Q: The target is a glycosyltransferase: MSAGVFRAAVIPTRDRHDLLADCINSIVDQVDYVFVIDNGSEPPIDPGPWHGKVGAAVVPIDPPNISQLWNIGLALADAAARRAGSEQWDIAVLNSDVVVPPGWVHTLSTAMRATTAVLAYPDQHGGTEQLLHTKAEPVDLRQRITGFAYMLRGEAGLRLDESMAWWYSDDDLDWRAREQGGALLVPGLTVDHRCPNGSMYERPELGEQAGRDRATFQQKWGRTPW

The starting nanobody, numbered sequentially, is: EVQLVESGGGLVQPGGSLRLSCAASGFTFSSYSMAWFRQAPGKEREGVSGIIIEIGSTYYADSVKGRFTISSDNAKNTVYLQMNSLRPEDTAVYYCARSSPFYSLKLEGGYWDYWGKGTLVTVSS

Predicted structure:
Amino acid sequence: MSAGVFRAAVIPTRDRHDLLADCINSIVDQVDYVFVIDNGSEPPIDPGPWHGKVGAAVVPIDPPNISQLWNIGLALADAAARRAGSEQWDIAVLNSDVVVPPGWVHTLSTAMRATTAVLAYPDQHGGTEQLLHTKAEPVDLRQRITGFAYMLRGEAGLRLDESMAWWYSDDDLDWRAREQGGALLVPGLTVDHRCPNGSMYERPELGEQAGRDRATFQQKWGRTPW
Amino acid sequence: EVQLVESGGGLVQPGGSLRLSCAASGFTFSSYSMAWFRQAPGKEREGVSGIIIEIGSTYYADSVKGRFTISSDNAKNTVYLQMNSLRPEDTAVYYCARSSPFYSLKLEGGYWDYWGKGTLVTVSS
């Protein structure tokens, strides 16, 4: 790890206690602190098993707004880095159903910080090339941001667009990152994404929100992200 | 010795405005969430608004959205509740509270460990 780089993880969650525990356990020893953004779990998330390495913020937003949950976590991570006196920090953002491999944070951070990129994410499709994207334009599926696992250069100050409450704010973040220092696709760091779209099967209204978010993205950028 | 001292309550006519203050001491102010609760005569205590002090994130009960604003002055360790467009049903004792977890916007009593003594707000013609 580079000296003086503070590292945090941000994990929004609701009622996925066993998945969340596996997610936390995969990353807690790779970062300085983990922020769980608890969108009203029953029972509430108990960070006690992680002995001060994990904190929970209870944010009972209803209907859910994942972009707002992410932004609260990012603000908390920024504040923690500044309290530690750091001028550089990495923020890993994970869905609660993700498990990262050992060395994931270090490898992704090192790759990102060797470039101008302000966003980095793993290649989930078996590619072997690192790609720095610098244009806000549609790409094929393999090159698209993995909204369930990515890393931000925290000092760049990027935030999600909360007008997209469920989907497409990650694509918006990616495109804005491309217009700044770039978004970096990094091979060899595949994560285990255990329950893709599971929340939409449990709450069908999120599928309707995803449709509205697609329209919002298209209005903002003049096209769709793929 | 955590202390929370509310002030600014009083009698106001419907449609009027009032600003409540909560002076906090005995803890690191920026490390907590703060909230306002209220209890009307004969009713259970209910959450009004909350704020995560360090980052300024806020939450409002549906009954007060658009009319009430929570804010803080971190240099003065003080939380405010600006109440506009007041209605008779806003009549209550208003309490300031500090979170049990370091960060909470959930306005249910189990998440709040220290409470002020309250300040009475009466909205009446």

A: Every structure and binding effect discussed here is computed, not measured.

Q: In what direction, if any, would the binder mutations S to D at position 57 and Y to F at position 111 move binding?

A: Sharply downward, by prediction. In the starting design, S57 in CDR2 grazes target I72, and Y111 in CDR3 rests against target P44 and V58. The variant has no reliable pose, so either the charge near a hydrophobic residue or the missing hydroxyl could be responsible.

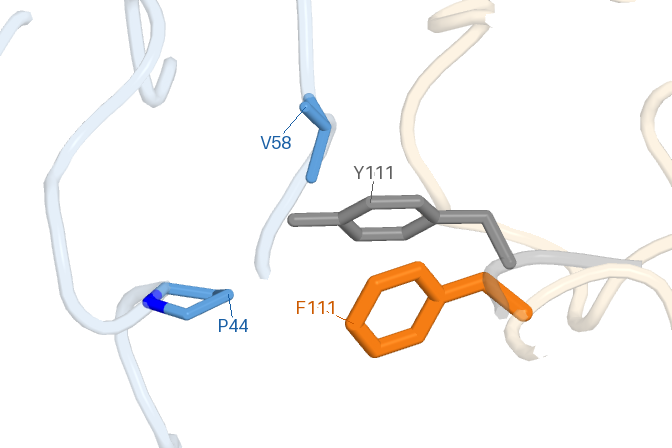
Y to F at position 111, overlaid on the earlier pose, with the old side chain gray, the new orange, and target P44 and V58 blue. Only one of the repeated predictions is pictured each time, with dashes for its possible hydrogen bonds; the description keeps to bonds found in a majority of the models.

Q: What's the likely effect of S to D at position 31 with S to N at position 104?

A: Likely a gain in binding, and this variant becomes the incumbent. D31 in CDR1 just reaches target R83, where serine had no lasting contact, so charge attraction may help. Residue 104 brushes target V58 before and after. Neither mutation can be credited alone.

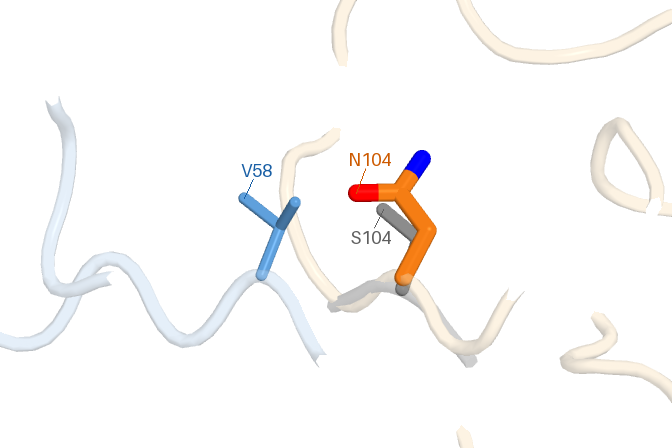
S to N at position 104, beside target V58.

Q: Would T to I at position 28 with G to S at position 110 be a step backward?

A: Yes, predicted binding worsens greatly. Neither original residue touches the target steadily, and the variant cannot be placed with confidence, so contacts don't explain the loss.

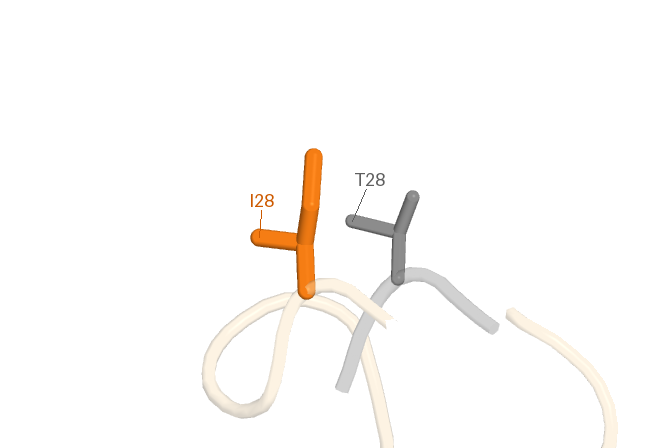
T to I at position 28, with no target residue close enough to show.

Q: Relative to the incumbent, does Y to R at position 103 with Y to I at position 111 bind tighter or looser?

A: Much looser, as modelled, with no dependable pose. Y103 lies against target A57 and L76, its backbone hydrogen bonding to that of target V58, while Y111 covers target P44. These nonpolar surfaces may suit aromatic rings better than a charged or branched replacement.

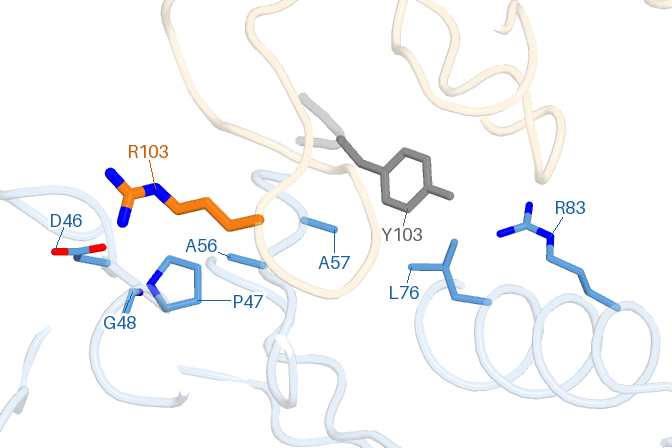
Y to R at position 103, overlaid on the earlier pose near target A56, A57 and L76.

Q: Which way would D to Y at position 31 with L to F at position 105 move binding?

A: Steeply downward in the prediction, leaving the pose uncertain. D31 sits at the edge of target R83, and L105 shares a backbone hydrogen bond with target V58. A bulkier ring might disturb that pairing, though losing the acid could also matter.

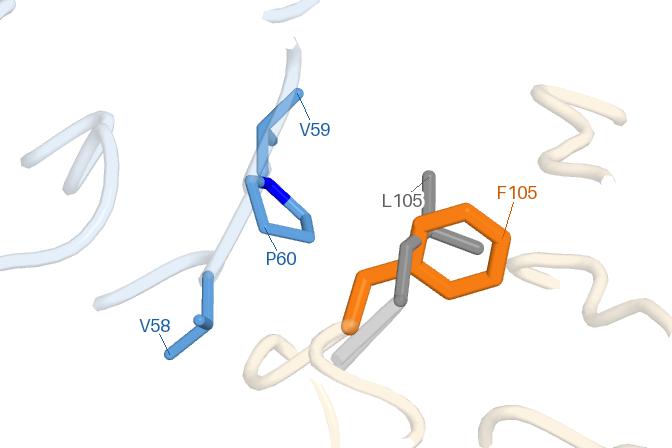
L to F at position 105, overlaid on the earlier pose near target V58, V59 and P60.

Q: What should we expect from Y to V at position 59 with K to F at position 106?

A: Likely a large loss in binding. Y59 leans on target P60, while K106 forms a salt bridge with target E42 and lies along target V58 and P60. No convincing pose emerges, perhaps because valine has less reach and phenylalanine cannot pair with an acid.

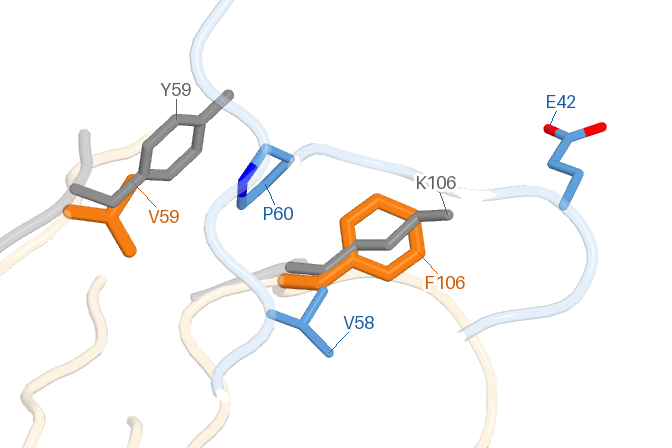
K to F at position 106 and Y to V at position 59, with target E42, V58 and P60.

Q: Would S to L at position 57 with D to A at position 113 set the binder back?

A: Yes, computed binding worsens, so the incumbent stays. Residue 57 sits against target I72 as either serine or leucine, and residue 113 has no stable target contact in either form. The contacts leave the decline unexplained.

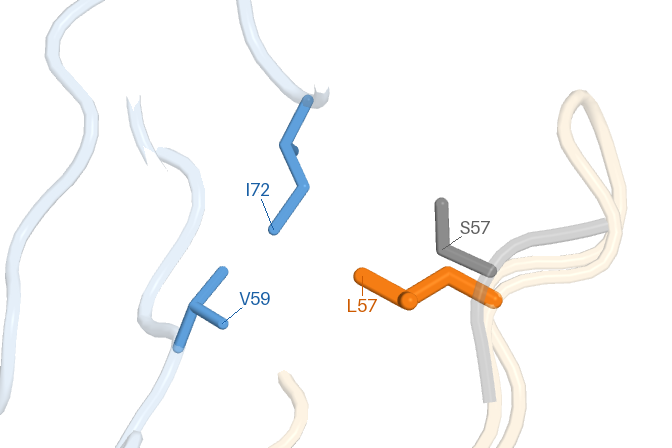
S to L at position 57, with target V59 and I72.

Q: Is the variant with E to W at position 54 and N to F at position 104 tighter or looser than the incumbent?

A: Far looser, by prediction, and its placement is unclear. E54 rests on target A79 and forms a salt bridge with target R83, while N104 skims target V58. Tryptophan cannot keep that charge pair, and either large ring might crowd the interface.

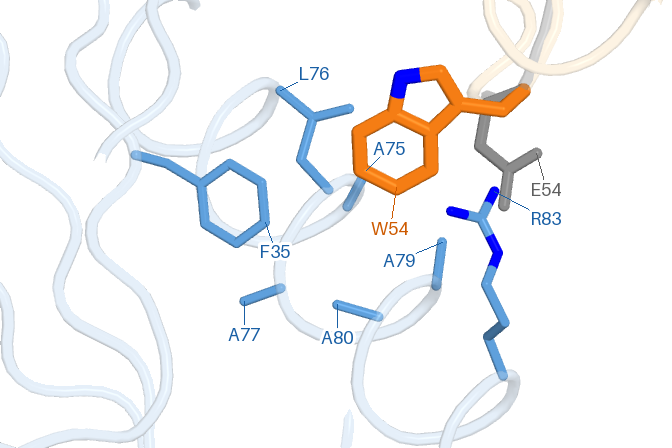
E to W at position 54, overlaid on the earlier pose near target L76, A79 and R83.

Q: Where would I to V at position 55 with Y to W at position 111 take binding?

A: Downward, as modelled. I55 meets I72, A75 and L76 on a target helix, and the shorter valine keeps only A75 and L76. W111 retains tyrosine's contact with target P44. Reduced helix packing is a plausible cause, although the tryptophan may contribute.

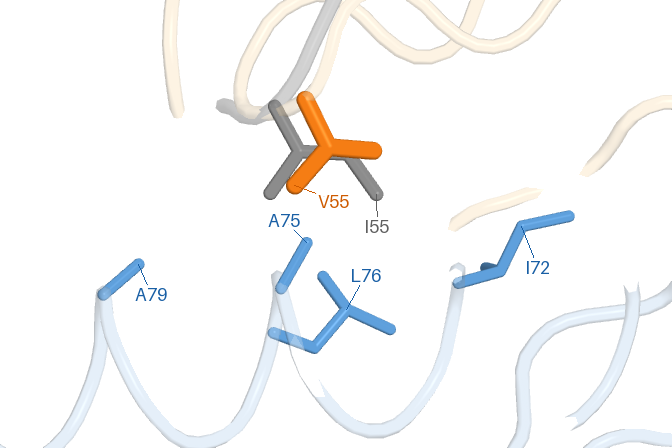
I to V at position 55, with target I72, A75, L76 and A79.

Q: What's the likely effect of S to G at position 30 with S to L at position 57?

A: Likely a large gain in binding, making this the incumbent. G30 gives up serine's faint touch on target R83, and L57 keeps the contact with target I72. The additions appear in CDR3: F102 now presses against target P44 and A56, and Y103 gains a backbone hydrogen bond with target A56. Since L57 also appears in the poorer variant with A113, leucine alone is no assurance of a gain. Glycine may let the loops settle differently, or A113 may mask a benefit of leucine.

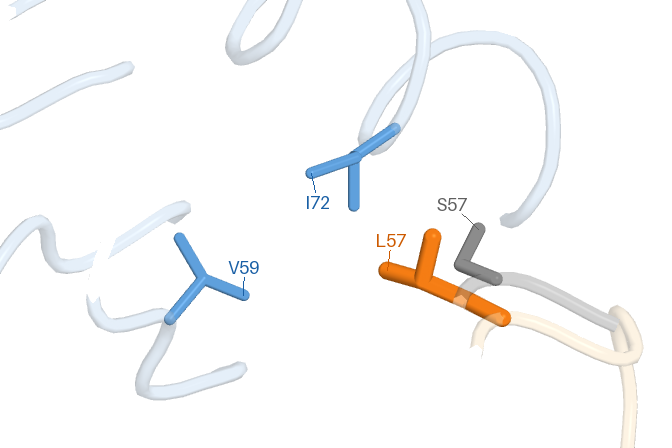
S to L at position 57, beside target V59 and I72.

Q: Would L to Y at position 57 with K to N at position 106 be a step backward?

A: Yes, a big one in predicted binding. Y57 keeps target I72 and adds packing and a hydrogen bond with target Q68. But N106 loses the salt bridge to target E42 and only grazes target V58 and P60. Y59 also leaves target P60, and F102 leaves target P44 and A56. These losses seem to outweigh the new bond.

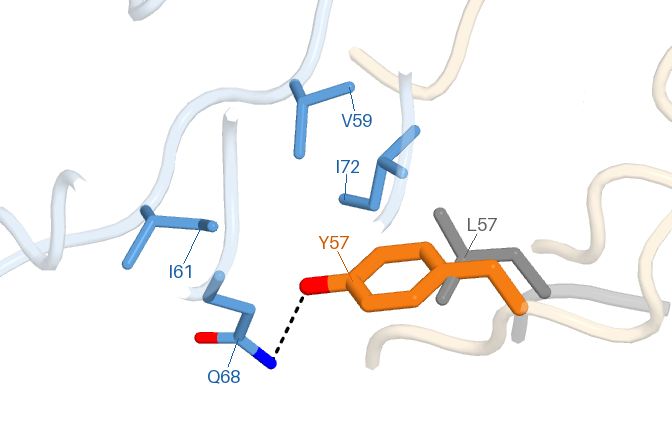
L to Y at position 57, with target Q68 and I72.

Q: Does E to Q at position 54 with F to Y at position 102 bind tighter or looser than the incumbent?

A: Much looser, as computed, without a trustworthy pose. Glutamine lacks the charge that pairs E54 with target R83. Tyrosine adds a hydroxyl where F102 nestles among nonpolar target P44, A56 and V58. Either small change could be costly.

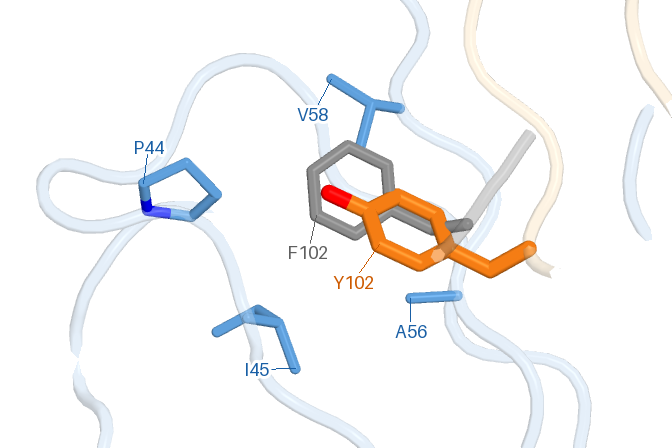
F to Y at position 102, with target P44, I45, A56 and V58.

Q: In what direction would I to W at position 55 with N to I at position 104 move binding?

A: Far downward, by prediction, with the pose unresolved. In the incumbent, I55 fits against target A75 and L76, and N104 lightly touches target V58. Tryptophan may be too large beside the helix, or branched isoleucine may strain CDR3.

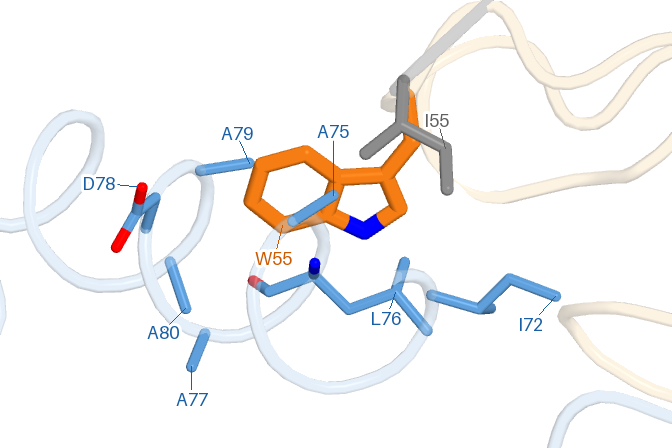
I to W at position 55, overlaid on the earlier pose near target I72, A75 and L76.

Q: What would E to be expected of Y to F at position 103 with Y to I at position 111?

A: Likely a large loss in binding, with no clear pose. Phenylalanine could in principle preserve Y103's backbone bonds to target A56 and V58 and its packing against target A57 and L76. Suspicion therefore falls on removing the Y111 ring from target P44, but Y103's hydroxyl may matter too.

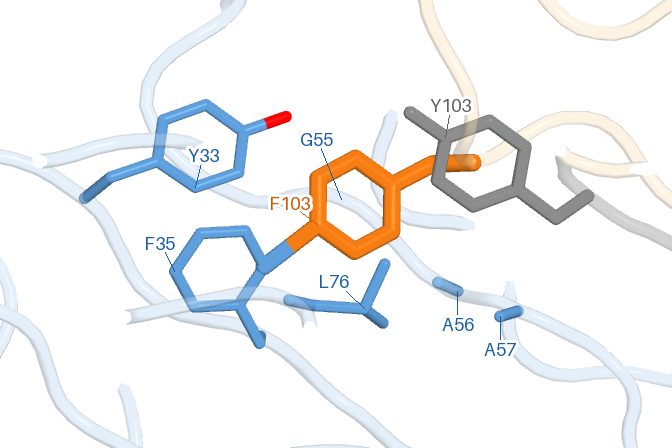
Y to F at position 103, with target A56, A57 and L76.

Q: Would E to D at position 54 with N to Q at position 104 be a setback?

A: Yes, modelled binding falls steeply, and the variant cannot be reliably positioned. Aspartate keeps E54's charge but may be too short to reach target R83 across A79. Glutamine also lengthens a residue that only brushes target V58, so the cause is uncertain.

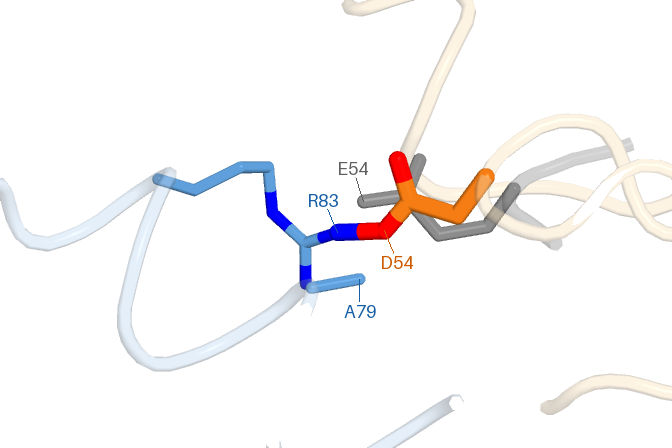
E to D at position 54, with target A79 and R83.

Q: Which design comes out best overall?

A: The one carrying G30, D31, L57 and N104, which has a confidently modelled interface and is predicted to bind far better than the start: EVQLVESGGGLVQPGGSLRLSCAASGFTFGDYSMAWFRQAPGKEREGVSGIIIEIGLTYYADSVKGRFTISSDNAKNTVYLQMNSLRPEDTAVYYCARSSPFYNLKLEGGYWDYWGKGTLVTVSS

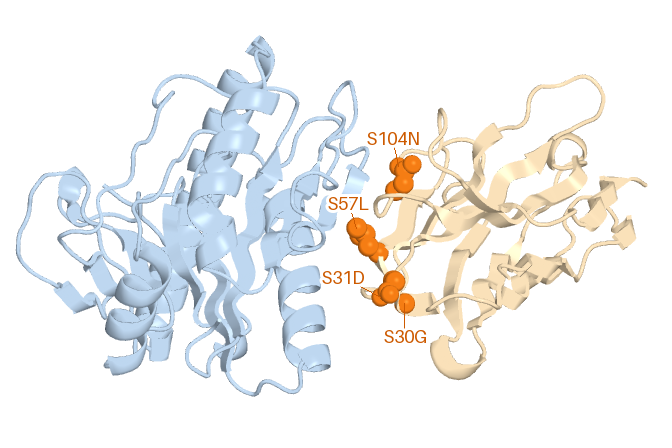
The final complex, with the target pale blue, the binder pale orange and side chains that differ from the start as orange spheres.

Q: What does this target want from a binder?

A: The predictions favor a CDR3 that pairs its backbone with the target strand at A56 and V58, through binder Y103 and L105, with F102 and Y111 covering target P44. In CDR2, they favor medium-sized aliphatic side chains, I55 and L57, against the target helix, and Y59 on target P60. Two charge pairs complete the interface: binder E54 with target R83, and binder K106 with target E42.

Because the mutations come in pairs, individual preferences remain inferences. Still, the predictions argue against removing either charge, shortening E54, resizing I55, or replacing the interface aromatics, even with close relatives.